The target was an IrrE N-terminal-like domain-containing protein from Clostridium.

Target sequence: MKLDKLKRFAQMQGFEVYMLDLGTKKECGYLLNNHIFINNCASEDRILYTLAHELAHGYLHKDKGNTVDSPKHAEYEEEADRAAHMILDLLSVDINTCIGGAN

Starting binder sequence: NNNGLTGGELAELARRRQAYLVAQARLLFNLAEFLAEESLRRTRPELSPDEIRRRAKEIAARIKKGRYGDRVDIDAIAAQ

All structures and binding effects described here were predicted by computation, and none was measured.

## Step 1

The starting binder, the first baseline, received four substitutions: Arg16 to Gln, Leu27 to Ala, Ser39 to Ala and Ala79 to Phe. On the target, Arg16 had paired with Glu75 and Glu79, Leu27 had touched Phe9, Tyr59 and Ile87, and Ser39 had hydrogen-bonded to Asn96; Ala79 had no steady partner.

Predicted binding was essentially unchanged, and the baseline stayed. Gln16 hydrogen-bonded to target Lys72, while Ala27 kept only target Tyr59. Relief of repulsion between Arg16 and nearby target lysines may have offset the lost contacts.

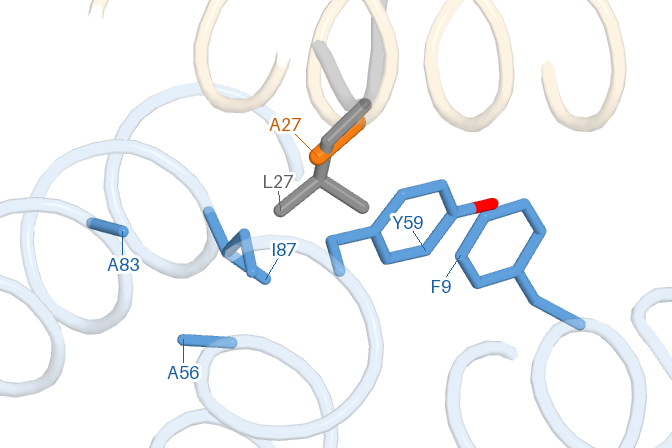
Leu27 to Ala near target Phe9, Tyr59 and Ile87, with the old side chain gray, the new one orange and target residues blue. Dashes in these pictures mark polar contacts in a single prediction; the discussion ignores those that don't recur across predictions.

## Step 2

Arg62 to Lys replaced a hydrogen-bond donor to the backbone of target Cys98. The modelled interaction was about as strong, and the substitution was not kept. Lys62 found no lasting partner, suggesting that the bond mattered little.

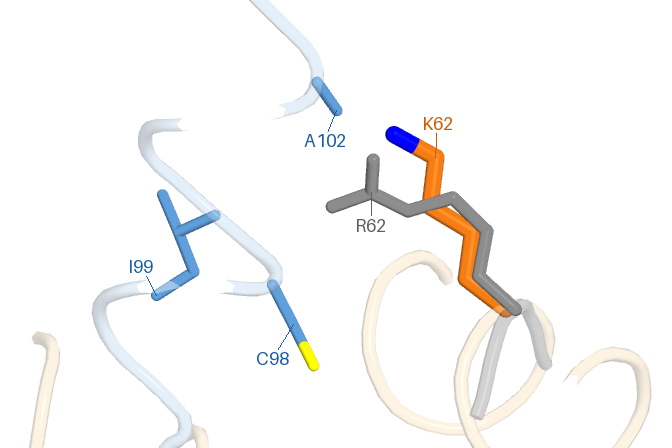
Arg62 to Lys near target Cys98 and Ile99.

## Step 3

Leu27 to Gln altered the first-helix residue lying against target Phe9, Tyr59 and Ile87. It was expected to reduce affinity sharply and was discarded.

Gln27 retained target Tyr59 and hydrogen-bonded to the backbone of target Leu55, while binder Asn30 lost its bond to Tyr59. Since alanine had been tolerated in step 1, burying a polar amide in this hydrophobic site probably cost more than losing leucine's contacts.

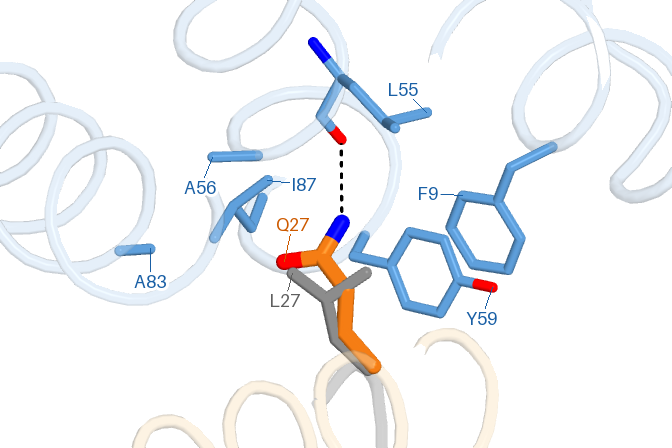
Leu27 to Gln among target Phe9, Leu55, Tyr59 and Ile87.

## Step 4

This step combined Tyr20 to Met, Gln24 to Glu, Ala61 to Val and Arg62 to Lys. Tyr20 had rested against target Leu60 and Glu79, Gln24 against target Met86, and Arg62 had bonded to target Cys98; Ala61 made no steady contact.

The variant was predicted to bind better and became the baseline. Glu24 added a salt bridge to target Arg82, Met20 stayed against target Glu79, and Lys62 reached the backbone of target Gly101. The new charge pair was a plausible contributor, though it was never tested alone.

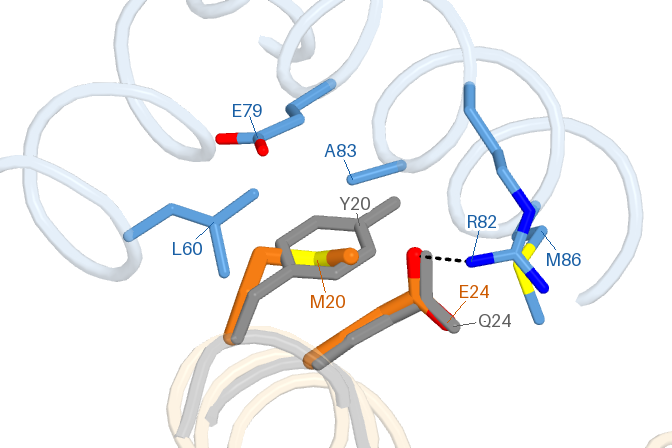
Tyr20 to Met and Gln24 to Glu near target Leu60, Glu79, Arg82 and Met86.

## Step 5

The substitutions were Leu28 to Tyr, Leu31 to Phe, Glu38 to Tyr and Arg67 to Val. The leucines had covered target Phe9, Met86, Ile87 and Leu90, while Glu38 and Arg67 had formed salt bridges with target Arg8 and Asp89, respectively.

The modelled interaction became much weaker, so the baseline stood. Phe31 additionally reached target Leu6 and Leu91, but both salt bridges disappeared. Their loss, or crowding by the new rings, could have outweighed the added contact.

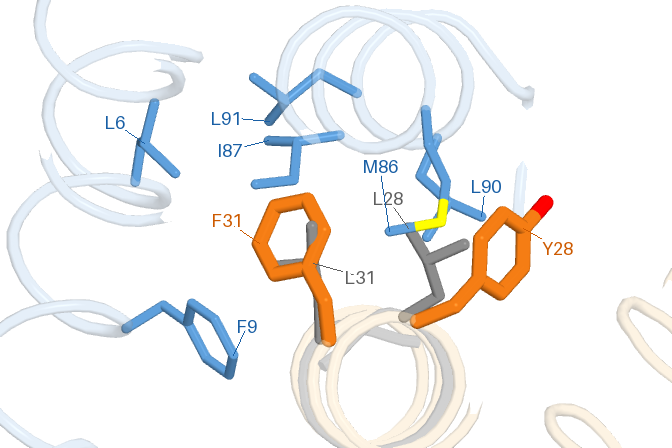
Leu31 to Phe and Leu28 to Tyr near target Phe9, Met86, Ile87 and Leu90.

## Step 6

Ala23 to Ser, Glu24 to Lys, Leu27 to Gln and Tyr68 to Asn were introduced together. Ala23 had grazed target Tyr59 and Leu60, Glu24 had paired with target Arg82, Leu27 had occupied its hydrophobic site, and Tyr68 had hydrogen-bonded to target Asp89 and Leu90.

By the model, this variant was far less likely to bind, and it was dropped. No reliable bound arrangement emerged. Gln27 had been damaging alone, and charge reversal beside target Arg82 may have added to the damage.

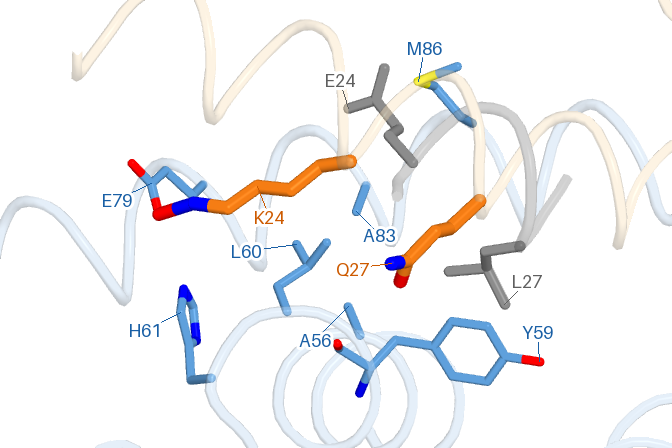
Glu24 to Lys and Leu27 to Gln near target Tyr59, Glu79 and Met86.

## Step 7

Arg16 to Lys, Glu24 to Gln, Leu31 to Asn and Ile63 to Leu came next. The original residues had contacted, in order, target Glu75, Arg82, the Phe9, Ile87 and Leu90 cluster, and Cys98.

Predicted binding fell steeply, and the set was rejected. The binder could not be placed with confidence. Polar Asn31 facing hydrophobic side chains was a likely cause, although it was not isolated.

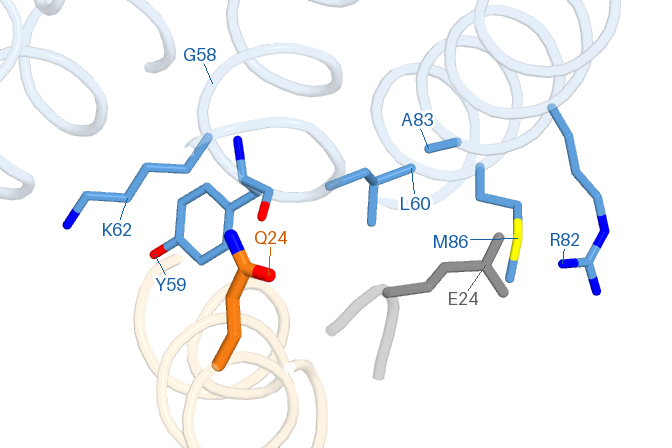
Glu24 to Gln, overlaid on the baseline pose, near target Arg82 and Met86.

## Step 8

This variant carried Asn30 to His, Ala32 to Asp, Phe34 to Lys and Tyr68 to Glu. Asn30 had hydrogen-bonded to target Tyr59, Phe34 had covered target Arg8, Phe9 and Met12, and Ala32 and Tyr68 had touched target Leu90.

It was predicted to bind far worse and was set aside. Its position on the target was uncertain, possibly because charged groups now faced largely nonpolar surfaces.

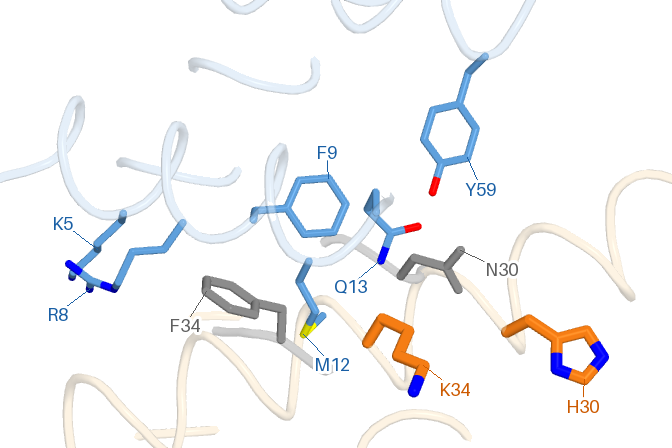
Phe34 to Lys and Asn30 to His, overlaid on the baseline pose, near target Phe9, Met12 and Tyr59.

## Step 9

Glu38 to Asp shortened the acid paired with target Arg8. No appreciable change in affinity was predicted, and Glu38 remained. Asp38 preserved the salt bridge, suggesting that either length could supply the charge.

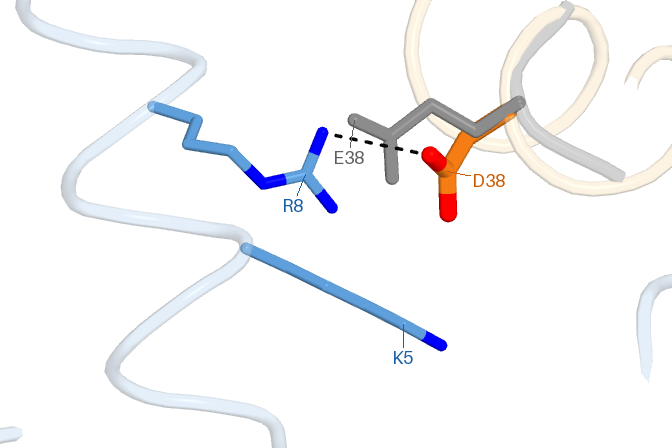
Glu38 to Asp near target Lys5 and Arg8.

## Step 10

Leu27 to Phe was combined with Phe34 to Tyr, Ser39 to Asn and Leu40 to Val. Leu27 and Phe34 had flanked target Phe9, Ser39 had bonded to target Asn96, and Leu40 had touched target Ile99.

The combination was expected to reduce affinity greatly and was not retained. Phe27 added contact with target Leu55 and Asn39 kept the hydrogen bond, but Val40 lost its partner, and binder Tyr34 and Glu38 no longer engaged target Arg8. The larger rings may have disturbed the helix's fit.

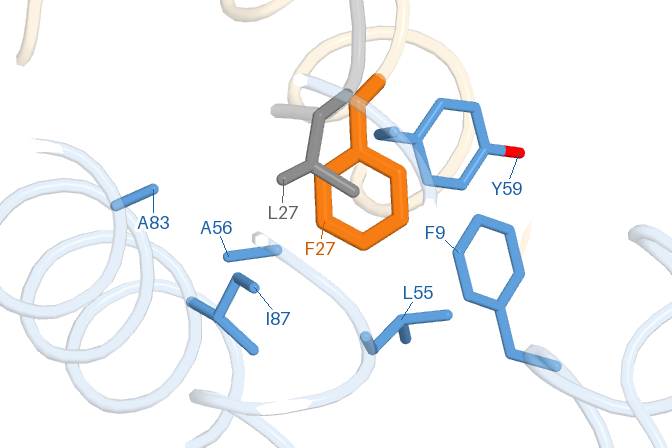
Leu27 to Phe among target Phe9, Leu55, Tyr59 and Ile87.

## Step 11

Arg67 to Leu changed a second-helix residue that paired with target Asp89 and touched target Val93. Predicted binding held level, leaving the baseline in place. Leu67 only brushed target Met86, so the salt bridge appeared dispensable.

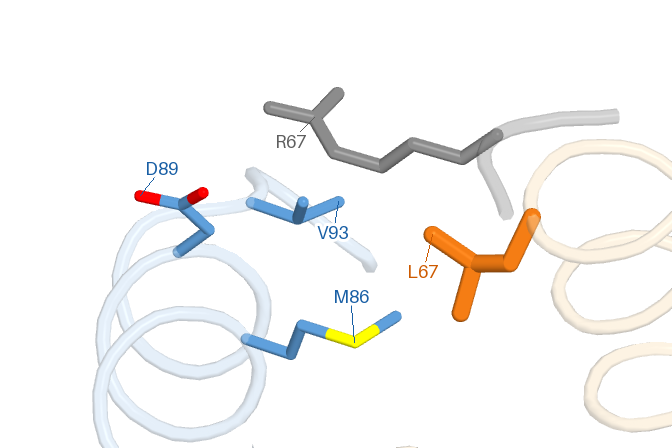
Arg67 to Leu near target Met86, Asp89 and Val93.

## Step 12

Asn30 to Gln lengthened an amide that touched target Phe9 and hydrogen-bonded to target Tyr59. The variant was about as likely to bind, by the model, and was not adopted. Gln30 kept both contacts and also bonded to target Gln13, which apparently added little.

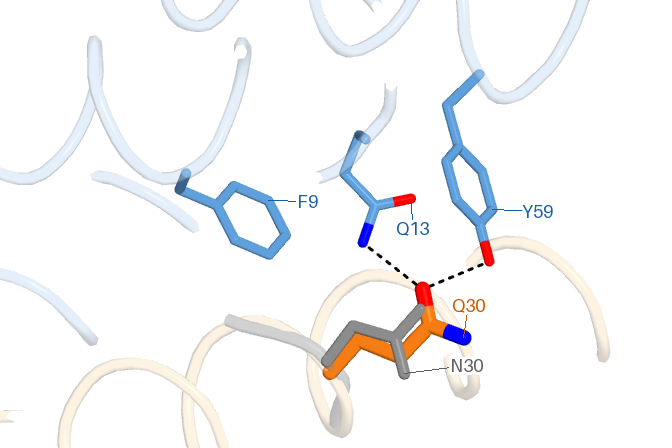
Asn30 to Gln near target Phe9, Gln13 and Tyr59.

## Step 13

Leu31 to Ile altered the side chain set against target Phe9, Ile87 and Leu90. Expected affinity was similar, and Leu31 stayed. Ile31 touched the same residues, consistent with a site that accepted either aliphatic shape at this size.

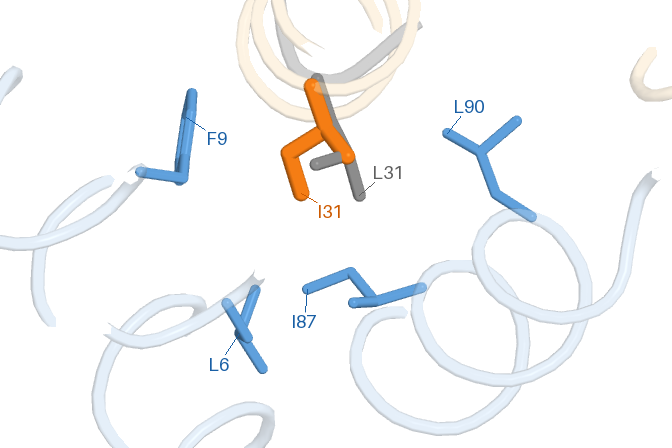
Leu31 to Ile among target Phe9, Ile87 and Leu90.

## Step 14

Ile63 to Lys replaced a second-helix residue touching target Cys98. This substitution was expected to enhance affinity, and it was carried into the new baseline.

Lys63 lay against target Leu90 and Ile95 without forming a salt bridge. Elsewhere, binder Asn30 bonded to target Gln13, while binder Arg67 lost its pairing with target Asp89. Lysine's long carbon chain may have covered the hydrophobic surface while leaving its charge in solvent, though the contacts did not fully explain the gain.

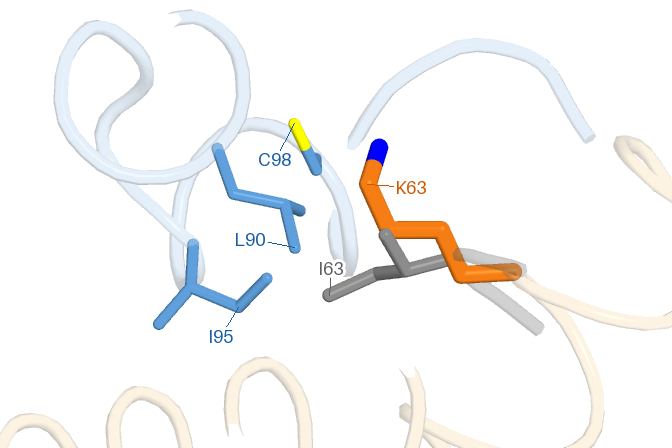
Ile63 to Lys near target Leu90, Ile95 and Cys98.

## Step 15

The first helix received Met20 to Ile, Glu24 to Ser, Arg26 to Phe and Leu27 to Phe. Met20 had touched target Leu60 and Glu79, Glu24 had paired with target Arg82, and Arg26 and Leu27 had both met target Tyr59.

Predicted binding was greatly reduced, and the baseline was kept. No dependable complex was obtained. Loss of the acid and added bulk beside target Tyr59 were both possible causes.

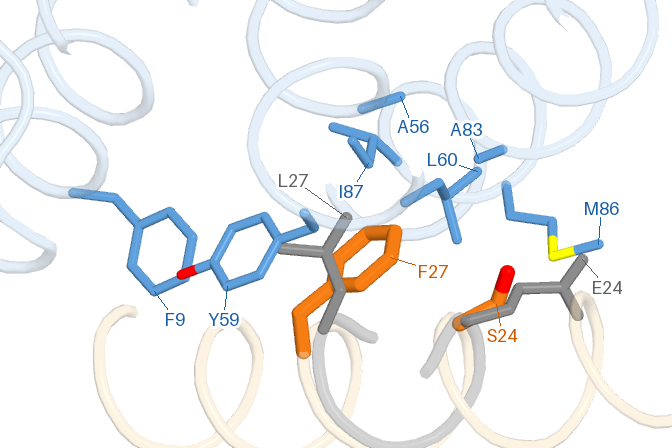
Leu27 to Phe and Glu24 to Ser near target Phe9, Tyr59 and Met86.

## Step 16

Arg16 to Glu, Leu27 to Phe, Lys64 to Gln and Arg67 to Tyr were made together. Arg16 had paired with target Glu75 and Glu79, Leu27 had touched target Phe9 and Tyr59, Lys64 had skimmed target Leu90, and Arg67 had met target Met86.

The modelled interaction weakened markedly, and none was kept. Glu16 lost both salt bridges and may have been repelled by the target's glutamates. Phe27 spread onto target Leu55, Ala56 and Ile87, possibly overfilling the site.

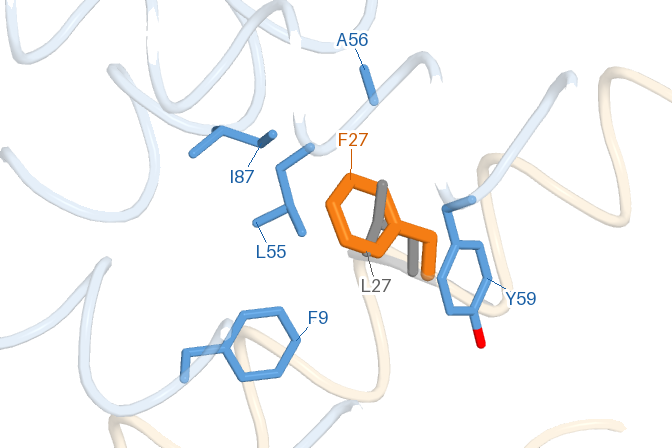
Leu27 to Phe among target Phe9, Leu55, Ala56, Tyr59 and Ile87.

## Step 17

Asn30 to Ser shortened a residue touching target Phe9 and bonded to target Gln13. The design was predicted to bind about equally well, so Asn30 remained. Ser30 kept only the Phe9 contact, again suggesting that the hydrogen bond contributed little.

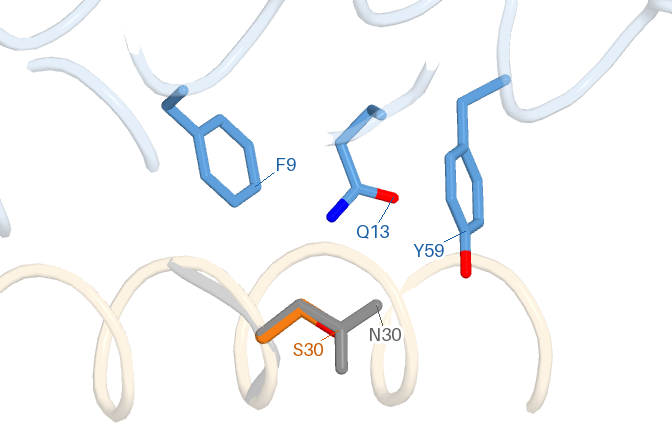
Asn30 to Ser near target Phe9, Gln13 and Tyr59.

## Step 18

The substitutions were Arg16 to Phe, Glu24 to Lys, Asn30 to Arg and Ala36 to Ile. Their predecessors had contacted, in order, target Glu75 and Glu79, Arg82 and Met86, Phe9 and Gln13, and Ile95.

The model made binding much less likely, and the variant was discarded. The binder shifted, with Lys24 pairing with target Glu79 and Phe16 lying against target Glu75 and Tyr76. These contacts probably failed to compensate for the original salt bridges.

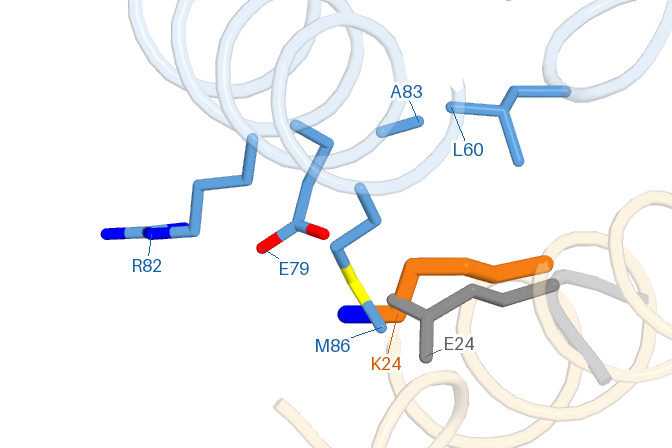
Glu24 to Lys near target Glu79, Arg82 and Met86.

## Final design and target preferences

The best design was the baseline from step 14, carrying Tyr20 to Met, Gln24 to Glu, Ala61 to Val, Arg62 to Lys and Ile63 to Lys. It was predicted to bind better than the start, with a confidently modelled interface.

Final binder sequence: NNNGLTGGELAELARRRQAMLVAEARLLFNLAEFLAEESLRRTRPELSPDEIRRRAKEIAVKKKKGRYGDRVDIDAIAAQ

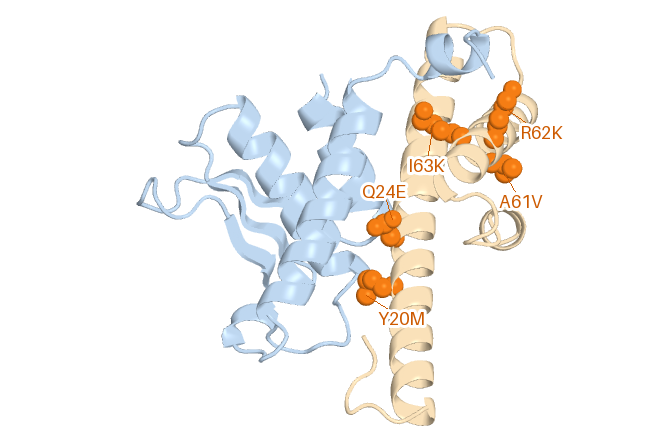
The final complex, with the target pale blue, the binder pale orange and substituted side chains as orange spheres.

The predictions favored a hydrophobic face on the binder's first helix, with Leu27, Leu28, Leu31, Phe34 and Leu35 covering target Phe9, Met12, Tyr59, Met86, Ile87, Leu90 and Leu91. Position 27 suited a nonpolar residue no larger than leucine, and position 31 accepted leucine or isoleucine. Around this core, the favored design had acids at 24 and 38 facing target Arg82 and Arg8, arginine at 16 facing target Glu75 and Glu79, and lysine at 63 across target Leu90 and Ile95. Positions 30, 62 and 67 tolerated the single substitutions tried.

The clearest thing to avoid was polar glutamine at 27. Aromatic rings at 27, 28 or 31, polar or charged residues at 31, 32 or 34, and removal of the acid at 24 also accompanied much weaker predicted binding, but only in combinations, so their individual costs remained uncertain.